# Changes to a helical minibinder against a putative polyketide cyclase

The surface that the binder covered on its target, a putative bacterial polyketide cyclase, was largely hydrophobic. Strands and loops presented leucine, isoleucine, valine and phenylalanine side chains beside a helical stretch, with a few charged and polar groups among them.

Target sequence: MASANTKEVFNCTAEEFFKIVTDYEKYSDFLPEVKSVKVYKNSGGTKEMEYHVSLIKTFKYKLKANEKPFESVKFEFIGGDVFKTMKGEWTIKDQGDKCAVDYNVEATFGMFVPESMAKPLVSANLPMMMTNFRKRIKELYGK

The starting design was a minibinder of 64 residues in three helices: GNPSSYRFLLFLSAIAVMQEVKEGKGPNPDEIREMIEVLEAEDDEIFHEMAEMLREMLRRLEEQ

Modelled complex:
Amino acid sequence: MASANTKEVFNCTAEEFFKIVTDYEKYSDFLPEVKSVKVYKNSGGTKEMEYHVSLIKTFKYKLKANEKPFESVKFEFIGGDVFKTMKGEWTIKDQGDKCAVDYNVEATFGMFVPESMAKPLVSANLPMMMTNFRKRIKELYGK
Amino acid sequence: GNPSSYRFLLFLSAIAVMQEVKEGKGPNPDEIREMIEVLEAEDDEIFHEMAEMLREMLRRLEEQ
């Protein structure tokens, strides 16, 4: 099991952050590794989507997202490449002109991988992802 | 959310290749060689270990 968590304060409202983090089909506009995301099911605050990711190898996986407007997005792996299990959560708390965001993720992989190998790489990825979300906020809201 | 770190993506790519080989979905040997080259170019023991795992997998594929 590899897991990681980060906490950030962003210069946007909780509603603004929620809109960015749930606009999955726009992830390819600001996350370089994401080639596309297709939301193929959308019902009652629950979405299912397929991510296509590419570096050397193109791979894809499907996630199920349970959205609680302006408060949280819980997601879990439901099938595809690379993972055996994966789940995580964005938690968003309004602070007026800013919002506090907690992100956690945990995963196991479809190939045996020692935790000592996986955990450093999963943990190191979070700051880069937060930087990309911070840039997207500035791009969309000028903040 | 999606990872944006090059090193994390490289890790996932290597896992994807290893998984395909293990499951008999067999990427062509050239894809395996390309992954090995990228992993070995990193100054990182973790990626060198993954490269060695792929070298063994490639050797077995080519002997069959």

All structures and outcomes here were computed, so each gain or loss in binding is a prediction and not a measurement. Every round was made from the running best and compared with it.

1. G1→S, P3→R and L12→P made the modelled interaction far weaker than in the starting design. Binder G1 and P3 had no stable contact with the target, whereas L12, in the first helix, lay against target F59 and V82. The variant could not be placed reliably. The new proline was the likeliest cause, since it would both remove a hydrophobic contact and interrupt the hydrogen bonding of the helix.

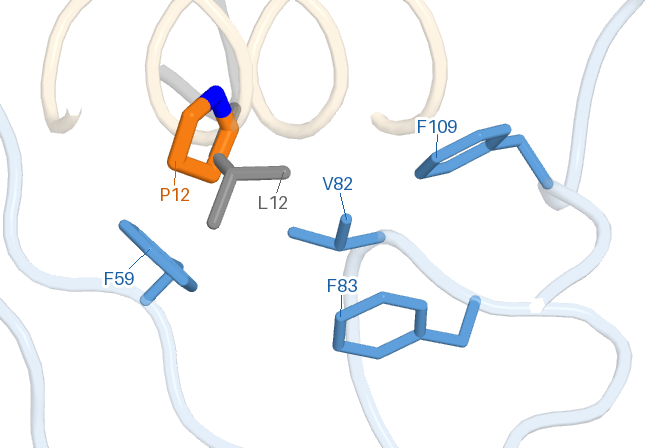
L12→P is shown near target F59, V82, F83 and F109, with the old side chain gray, the new one orange and target residues blue. Only one of the repeated predictions is pictured each time, with dashes for its possible hydrogen bonds; the description keeps to bonds found in a majority of the models.

2. With P3→Q, I15→V and V38→F, the modelled interface was about as good as before, and the starting design remained the running best. Binder position 3 still made no lasting contact. Valine at 15 kept target V82 and traded V113 for F109, while phenylalanine at 38 met target I56 as valine had. Binder L12 lost its contact with target V82. Positions 15 and 38 appeared to tolerate some variation in hydrophobic size.

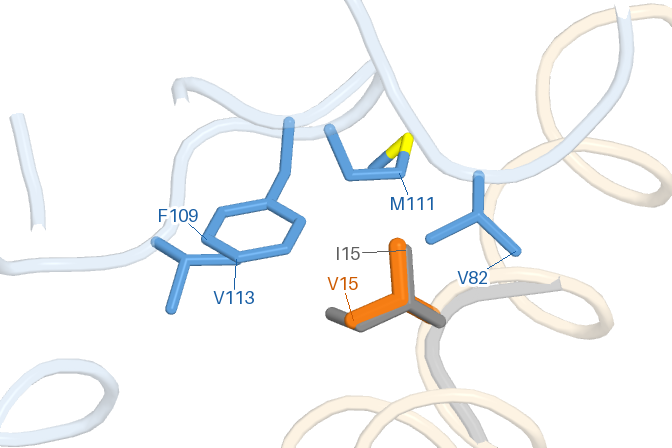
I15→V is shown among target V82, F109, M111 and V113.

3. After N2→Y, L10→W and M35→F, the modelled interface deteriorated sharply. Binder N2 had no persistent partner, L10 grazed target L55, and M35, in the second helix, rested on target I56. No dependable binding arrangement emerged for the variant. The larger rings at 10 and 35 may have crowded this target loop or the binder's own core.

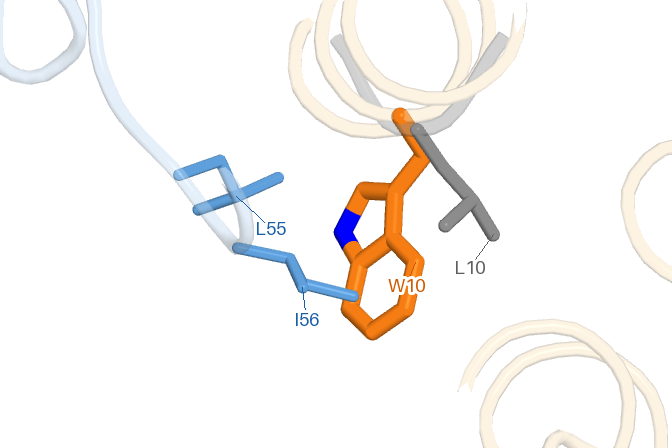
L10→W is shown beside target L55 and I56.

4. M18→I, Q19→E and I46→F strengthened the modelled interaction, and this variant became the running best. In the third helix, I46 had touched only target M117, while phenylalanine also reached V113 and P114. Binder I18 kept the contact with target M111. E19 preserved the hydrogen bond to the backbone of target V82, although it put a negative charge near target D81. Elsewhere, binder I15 gained target F109 and binder M53 gained target M111, while binder F11 and M50 lost target A118 and M117, respectively. A broad ring covering a nonpolar loop was a plausible source of the gain, but that change was not tested alone.

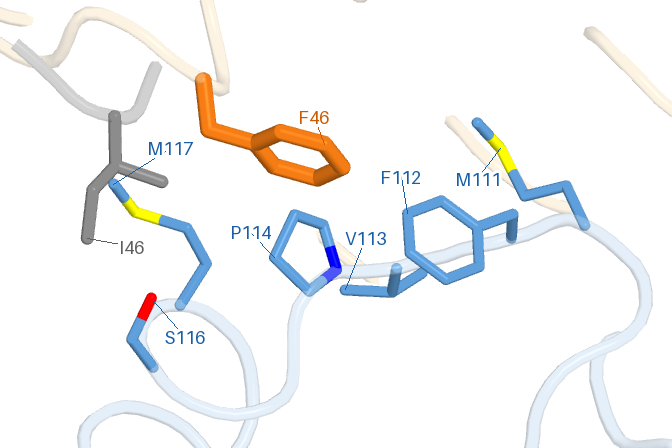
I46→F is shown with target M111, F112, V113, P114 and M117.

5. G1→S and D44→H improved the modelled interface, and both were carried forward. Binder position 1 had no regular contact before or after. Histidine at 44, in the loop preceding the third helix, just brushed target M117 and L121, where aspartate had made no lasting contact. Removing a charge beside hydrophobic residues may have helped, but such light contacts did not really explain the result.

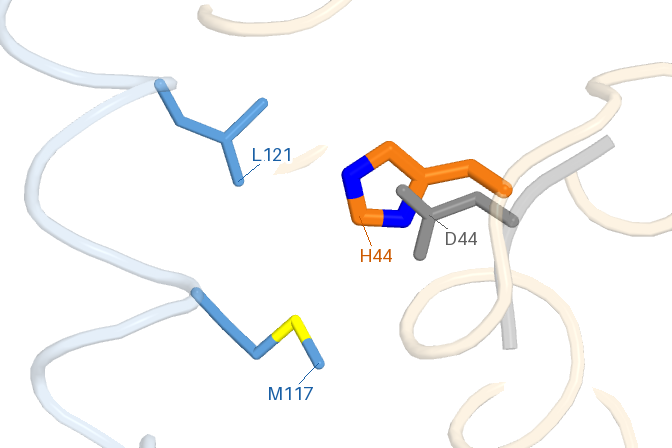
D44→H is shown near target M117 and L121.

6. The combination of L10→E, V38→A and F47→H left the modelled interaction much weaker. Binder L10 had lightly touched target L55 and I56, V38 had leaned on target I56, and F47 had covered target L121. The variant's position on the target was uncertain. Each change took away hydrophobic surface facing a nonpolar partner, which probably mattered, and the packing between the binder's helices may also have suffered.

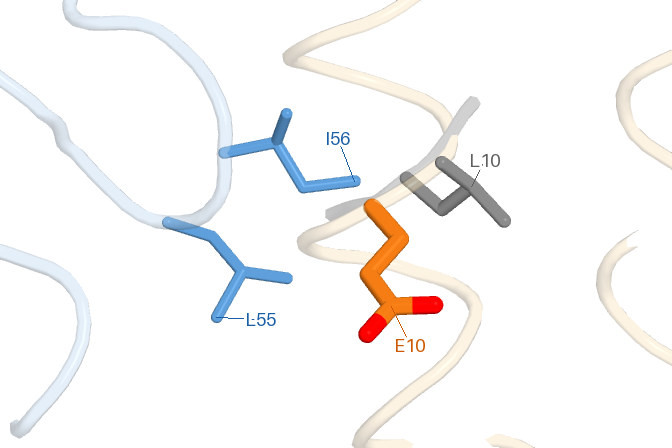
L10→E is shown next to target L55 and I56.

7. S5→H and E45→P left the modelled interaction essentially unchanged and were not kept. Histidine at 5 retained serine's contact with target M128 and added hydrogen bonds to target E33 and N125. Binder position 45 only skimmed target M117 in either form. Meanwhile, binder F8 lost target L121 and binder L12 lost target F83, so lost packing may have offset the new hydrogen bonds.

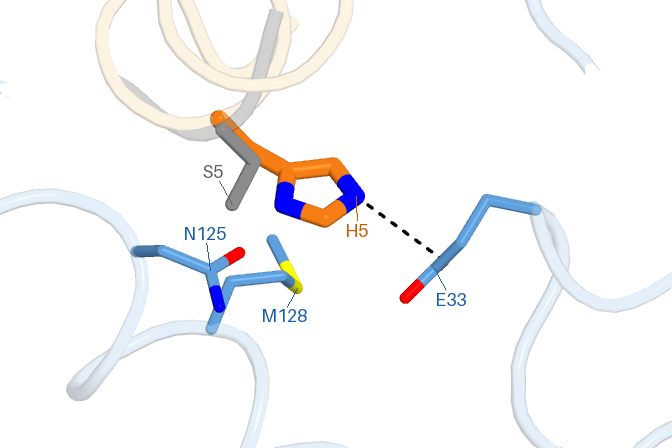
S5→H is shown with target E33, N125 and M128.

8. When L9→M, M35→L and E45→P were combined, the modelled interface deteriorated. Methionine at 9 kept leucine's contacts with target E33 and L55 and extended to target V53 and F59. The shorter leucine at 35, however, hardly reached target I56, against which methionine had packed. Proline at 45 remained at the fringe of target M117. The loss at 35 may have outweighed the extra reach at 9.

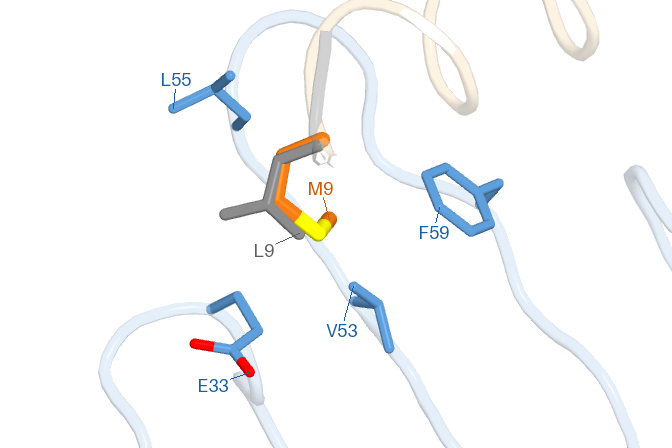
L9→M is shown among target E33, V53, L55 and F59.

9. R7→P, E20→W and F47→L greatly weakened the modelled interaction. Binder R7 had grazed target L121, F47 had packed against that same leucine, and E20 had formed a salt bridge with target K57. With no trustworthy placement of the variant, several explanations remained open: proline could distort the first helix, tryptophan could not supply the charge pair, and leucine might not fill the space left by the ring.

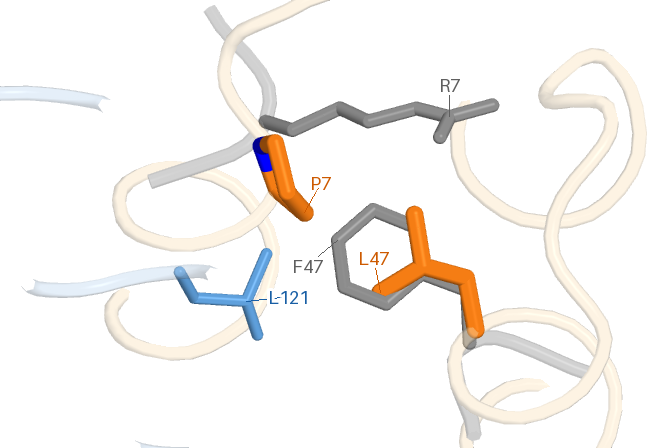
R7→P and F47→L are shown near target L121, with the variant superimposed on the earlier design's pose.

10. With N2→E, S5→H and L9→M, the modelled interface improved, giving a new running best. Glutamate at 2 made less contact with target M128 than asparagine had. Histidine at 5 kept target M128, packed against target E33 and hydrogen-bonded to target N125. Methionine at 9 added target F59 to the contacts with E33 and L55.

    The contacts around target I56 also shifted: binder Y6, L10 and S13 took it over from M35 and V38, and Y6 left target L55. This suggested a closer fit of the first helix. The changes at 5 and 9 had each appeared earlier without a gain, so the benefit may have depended on pairing them, on N2→E, or on omitting their earlier companions.

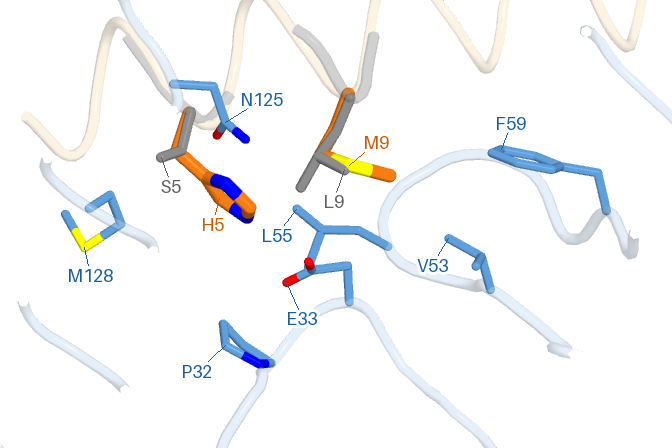
S5→H and L9→M are shown with target E33, L55, F59, N125 and M128.

11. S13→T, A41→E and E45→P produced a weaker modelled interaction. Binder S13 had fitted against target I56 and K57 and hydrogen-bonded to the K57 backbone. Threonine lost that bond and made only glancing contacts. Binder Y6 and L10 let go of target I56, and L12 of target F109, although Y6 regained target L55 and V38 regained target I56. Position 41 still had no stable contact and position 45 very little, which pointed to threonine's extra methyl group as the likely problem.

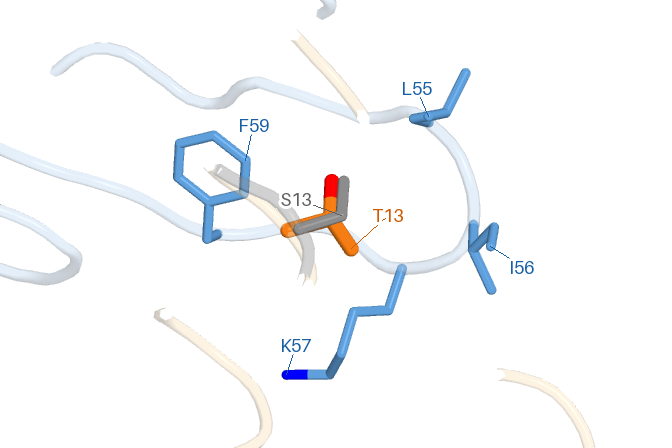
S13→T is shown beside target L55, I56, K57 and F59.

12. Pairing S13→T with E20→D also weakened the modelled interaction. Threonine touched target K57 but again lacked the backbone hydrogen bond, and binder Y6, L10 and L12 lost the same contacts as in the preceding round. Aspartate at 20 kept the salt bridge to target K57 but sat near the like charge of target D81. Repulsion may have contributed, while the recurring losses supported the idea that position 13 had little room for a branched side chain.

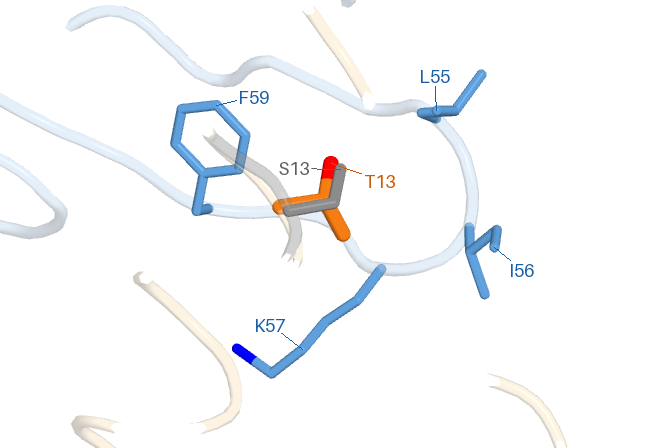
S13→T is shown with target K57 and its neighbours L55, I56 and F59.

13. Following V17→T, M35→L and E52→A, the modelled interface deteriorated. Threonine at 17 lay against target K57 as valine had, leucine at 35 lost methionine's faint contact with target I56, and position 52 had no regular partner in either form. Binder A16 gained packing with target K57 as S13 lost it, and binder L12 lost target F109. These modest shifts did not identify a cause, and effects within the binder's fold were possible.

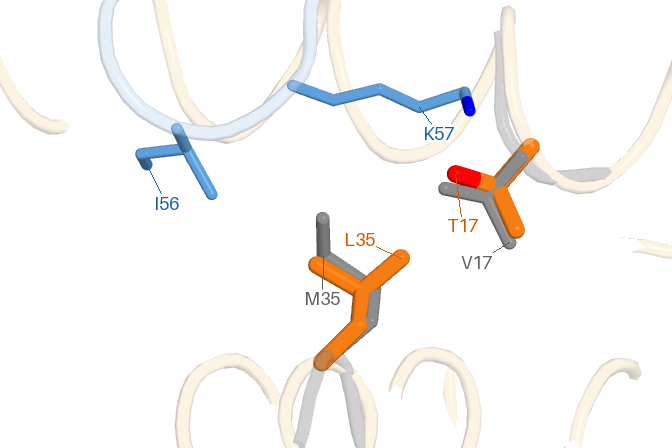
V17→T and M35→L are shown near target I56 and K57.

14. A16→E, E19→V and F47→Y caused the modelled interface to deteriorate severely. The small binder A16 had sat against target F59. Glutamate instead met target K57 and D81, hydrogen-bonding to the backbone of target V82 but bringing its charge close to that of D81. Valine at 19 touched target G110 and gave up that position's own bond to the V82 backbone. Tyrosine at 47 scarcely reached target L121, and a salt bridge between binder E31 and target K57 disappeared. Crowding, repulsion and lost contacts could all have played a part.

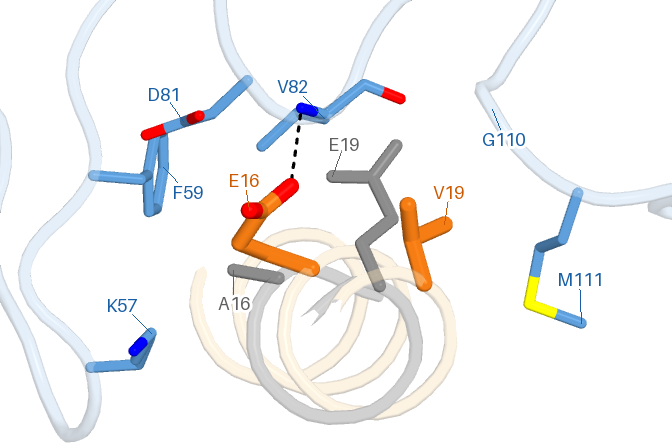
A16→E and E19→V are shown among target K57, F59, D81, V82 and G110.

15. With E2→I, I15→N and M35→L, the modelled interaction became far weaker. Binder E2 and M35 had made only marginal contacts, with target M128 and I56 respectively, but I15 had nestled among target V82, F109 and M111. The variant yielded no convincing complex. Because valine had been tolerated at 15, the likeliest explanation was the cost of burying a polar amide in this hydrophobic patch.

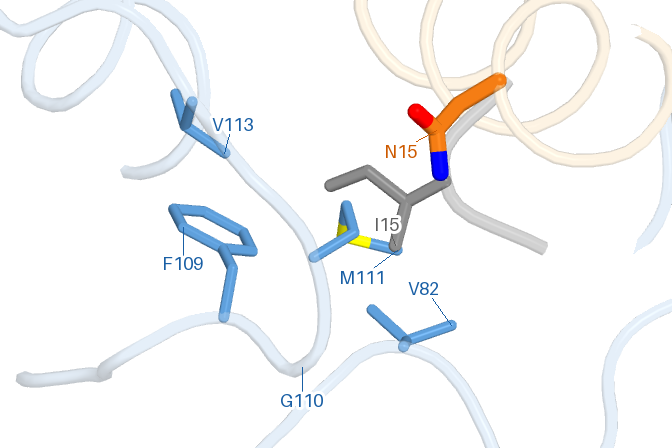
I15→N is shown with target V82, F109, M111 and V113.

16. V17→T and E45→P made no appreciable difference to the modelled interface, and the running best stood. Binder position 17 still packed against target K57, and 45 still brushed target M117. Packing with target K57 passed from binder S13 to A16, as in round 13. Both changes therefore seemed tolerable, which shifted suspicion for that round toward M35→L or E52→A.

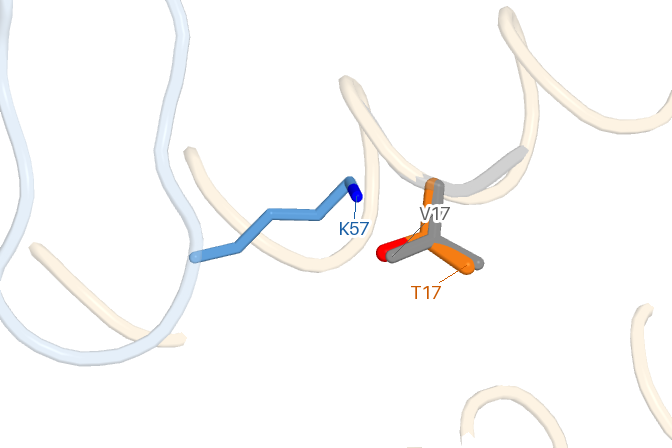
V17→T is shown beside target K57.

17. H5→R, F46→I and E49→F weakened the modelled interaction. Arginine at 5 formed a salt bridge with target E33 and touched target P32 and M128, but lost histidine's hydrogen bond to target N125. Isoleucine at 46 contacted target M117 and L121, giving up V113 and P114. Phenylalanine at 49 only grazed target M111 and F112, where glutamate had made no stable contact, and binder E31 lost its salt bridge to target K57. The result was consistent with a useful role for the rings at 5 and 46, without separating them.

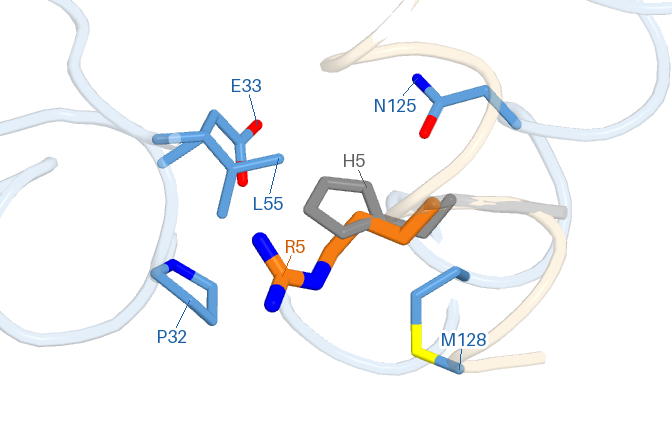
H5→R is shown among target P32, E33, N125 and M128.

18. After H5→N, S13→F and A16→M, the modelled interface deteriorated drastically. Binder H5 had engaged target E33, N125 and M128, while S13 and A16 had lain close against target I56, K57 and F59. No reliable arrangement was found for the variant. Large side chains at 13 and 16 probably kept the helix from seating, in keeping with the earlier rounds that enlarged either position.

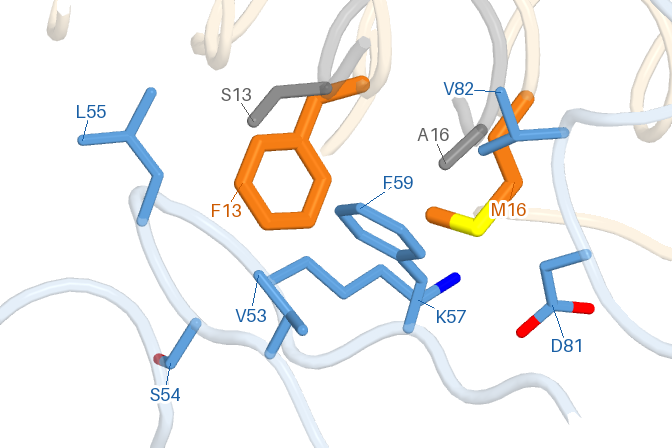
S13→F and A16→M are shown with target V53, L55, K57, F59, D81 and V82.

19. Y6→A, R7→P and E19→L gave a much weaker modelled interaction. Alanine at 6 lost target I56, instead touching target M128 and making a backbone hydrogen bond to target E33. Proline at 7, like arginine, had only faint contacts. Leucine at 19 met target G110 but lost the hydrogen bond to the V82 backbone. Binder S4 lost target A124, and H5 lost target E33 and N125, suggesting that proline had disturbed the start of the helix. New packing of binder L10, E20 and E34 against target L55, K57 and I56, respectively, did not compensate.

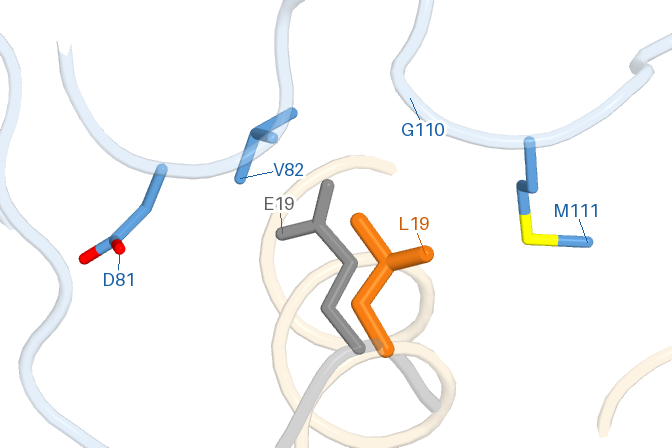
E19→L is shown near target D81, V82, G110 and M111.

The best design overall was the one from round 10: SEPSHYRFMLFLSAIAVIEEVKEGKGPNPDEIREMIEVLEAEDHEFFHEMAEMLREMLRRLEEQ

It carried M18→I, Q19→E and I46→F from round 4, G1→S and D44→H from round 5, and N2→E, S5→H and L9→M from round 10. Its modelled interaction was far stronger than that of the starting design, and its interface was predicted with confidence.

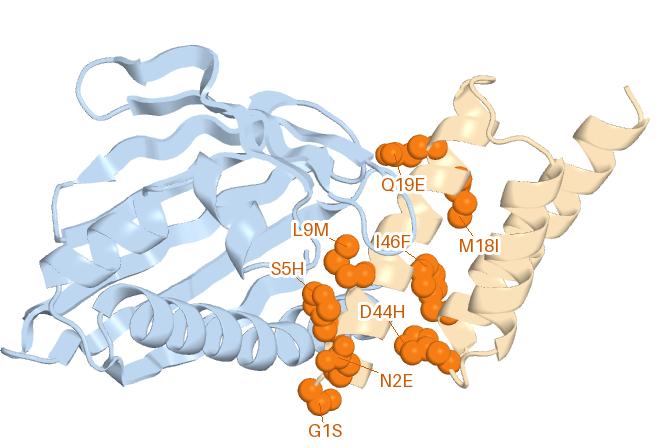
The whole final complex is shown with the target pale blue, the binder pale orange and the side chains that differ from the start as orange spheres.

The predictions favored an unbroken first helix with a hydrophobic face. Binder F8 lay against target V122 and N125, M9 reached target L55 and F59, and F11, L12 and I15 covered the patch around target V82 and F109. Binder Y6 and L10 held target I56. From the third helix, phenylalanines at 46 and 47 covered target V113, P114, M117 and L121, while binder I18, M50 and M53 gathered around target M111. Small residues were preferred beside target K57 and F59: serine at 13, with its bond to the target backbone, and alanine at 16.

The favored polar residues each had a specific partner. Histidine at 5 bonded to target N125, glutamate at 19 (like the original glutamine) bonded to the backbone of target V82, and glutamates at 20 and 31 paired with target K57.

Since changes always came in groups, these preferences for single positions remain inferences. With that caution, the predictions argued against proline at 7 or 12, larger side chains at 13 or 16, polar replacements at 10, 15 or 47, tryptophan at 10, leucine at 35, and purely hydrophobic residues at 19. Added contacts did not by themselves strengthen predicted binding, and had to be weighed against what the rest of the interface gave up.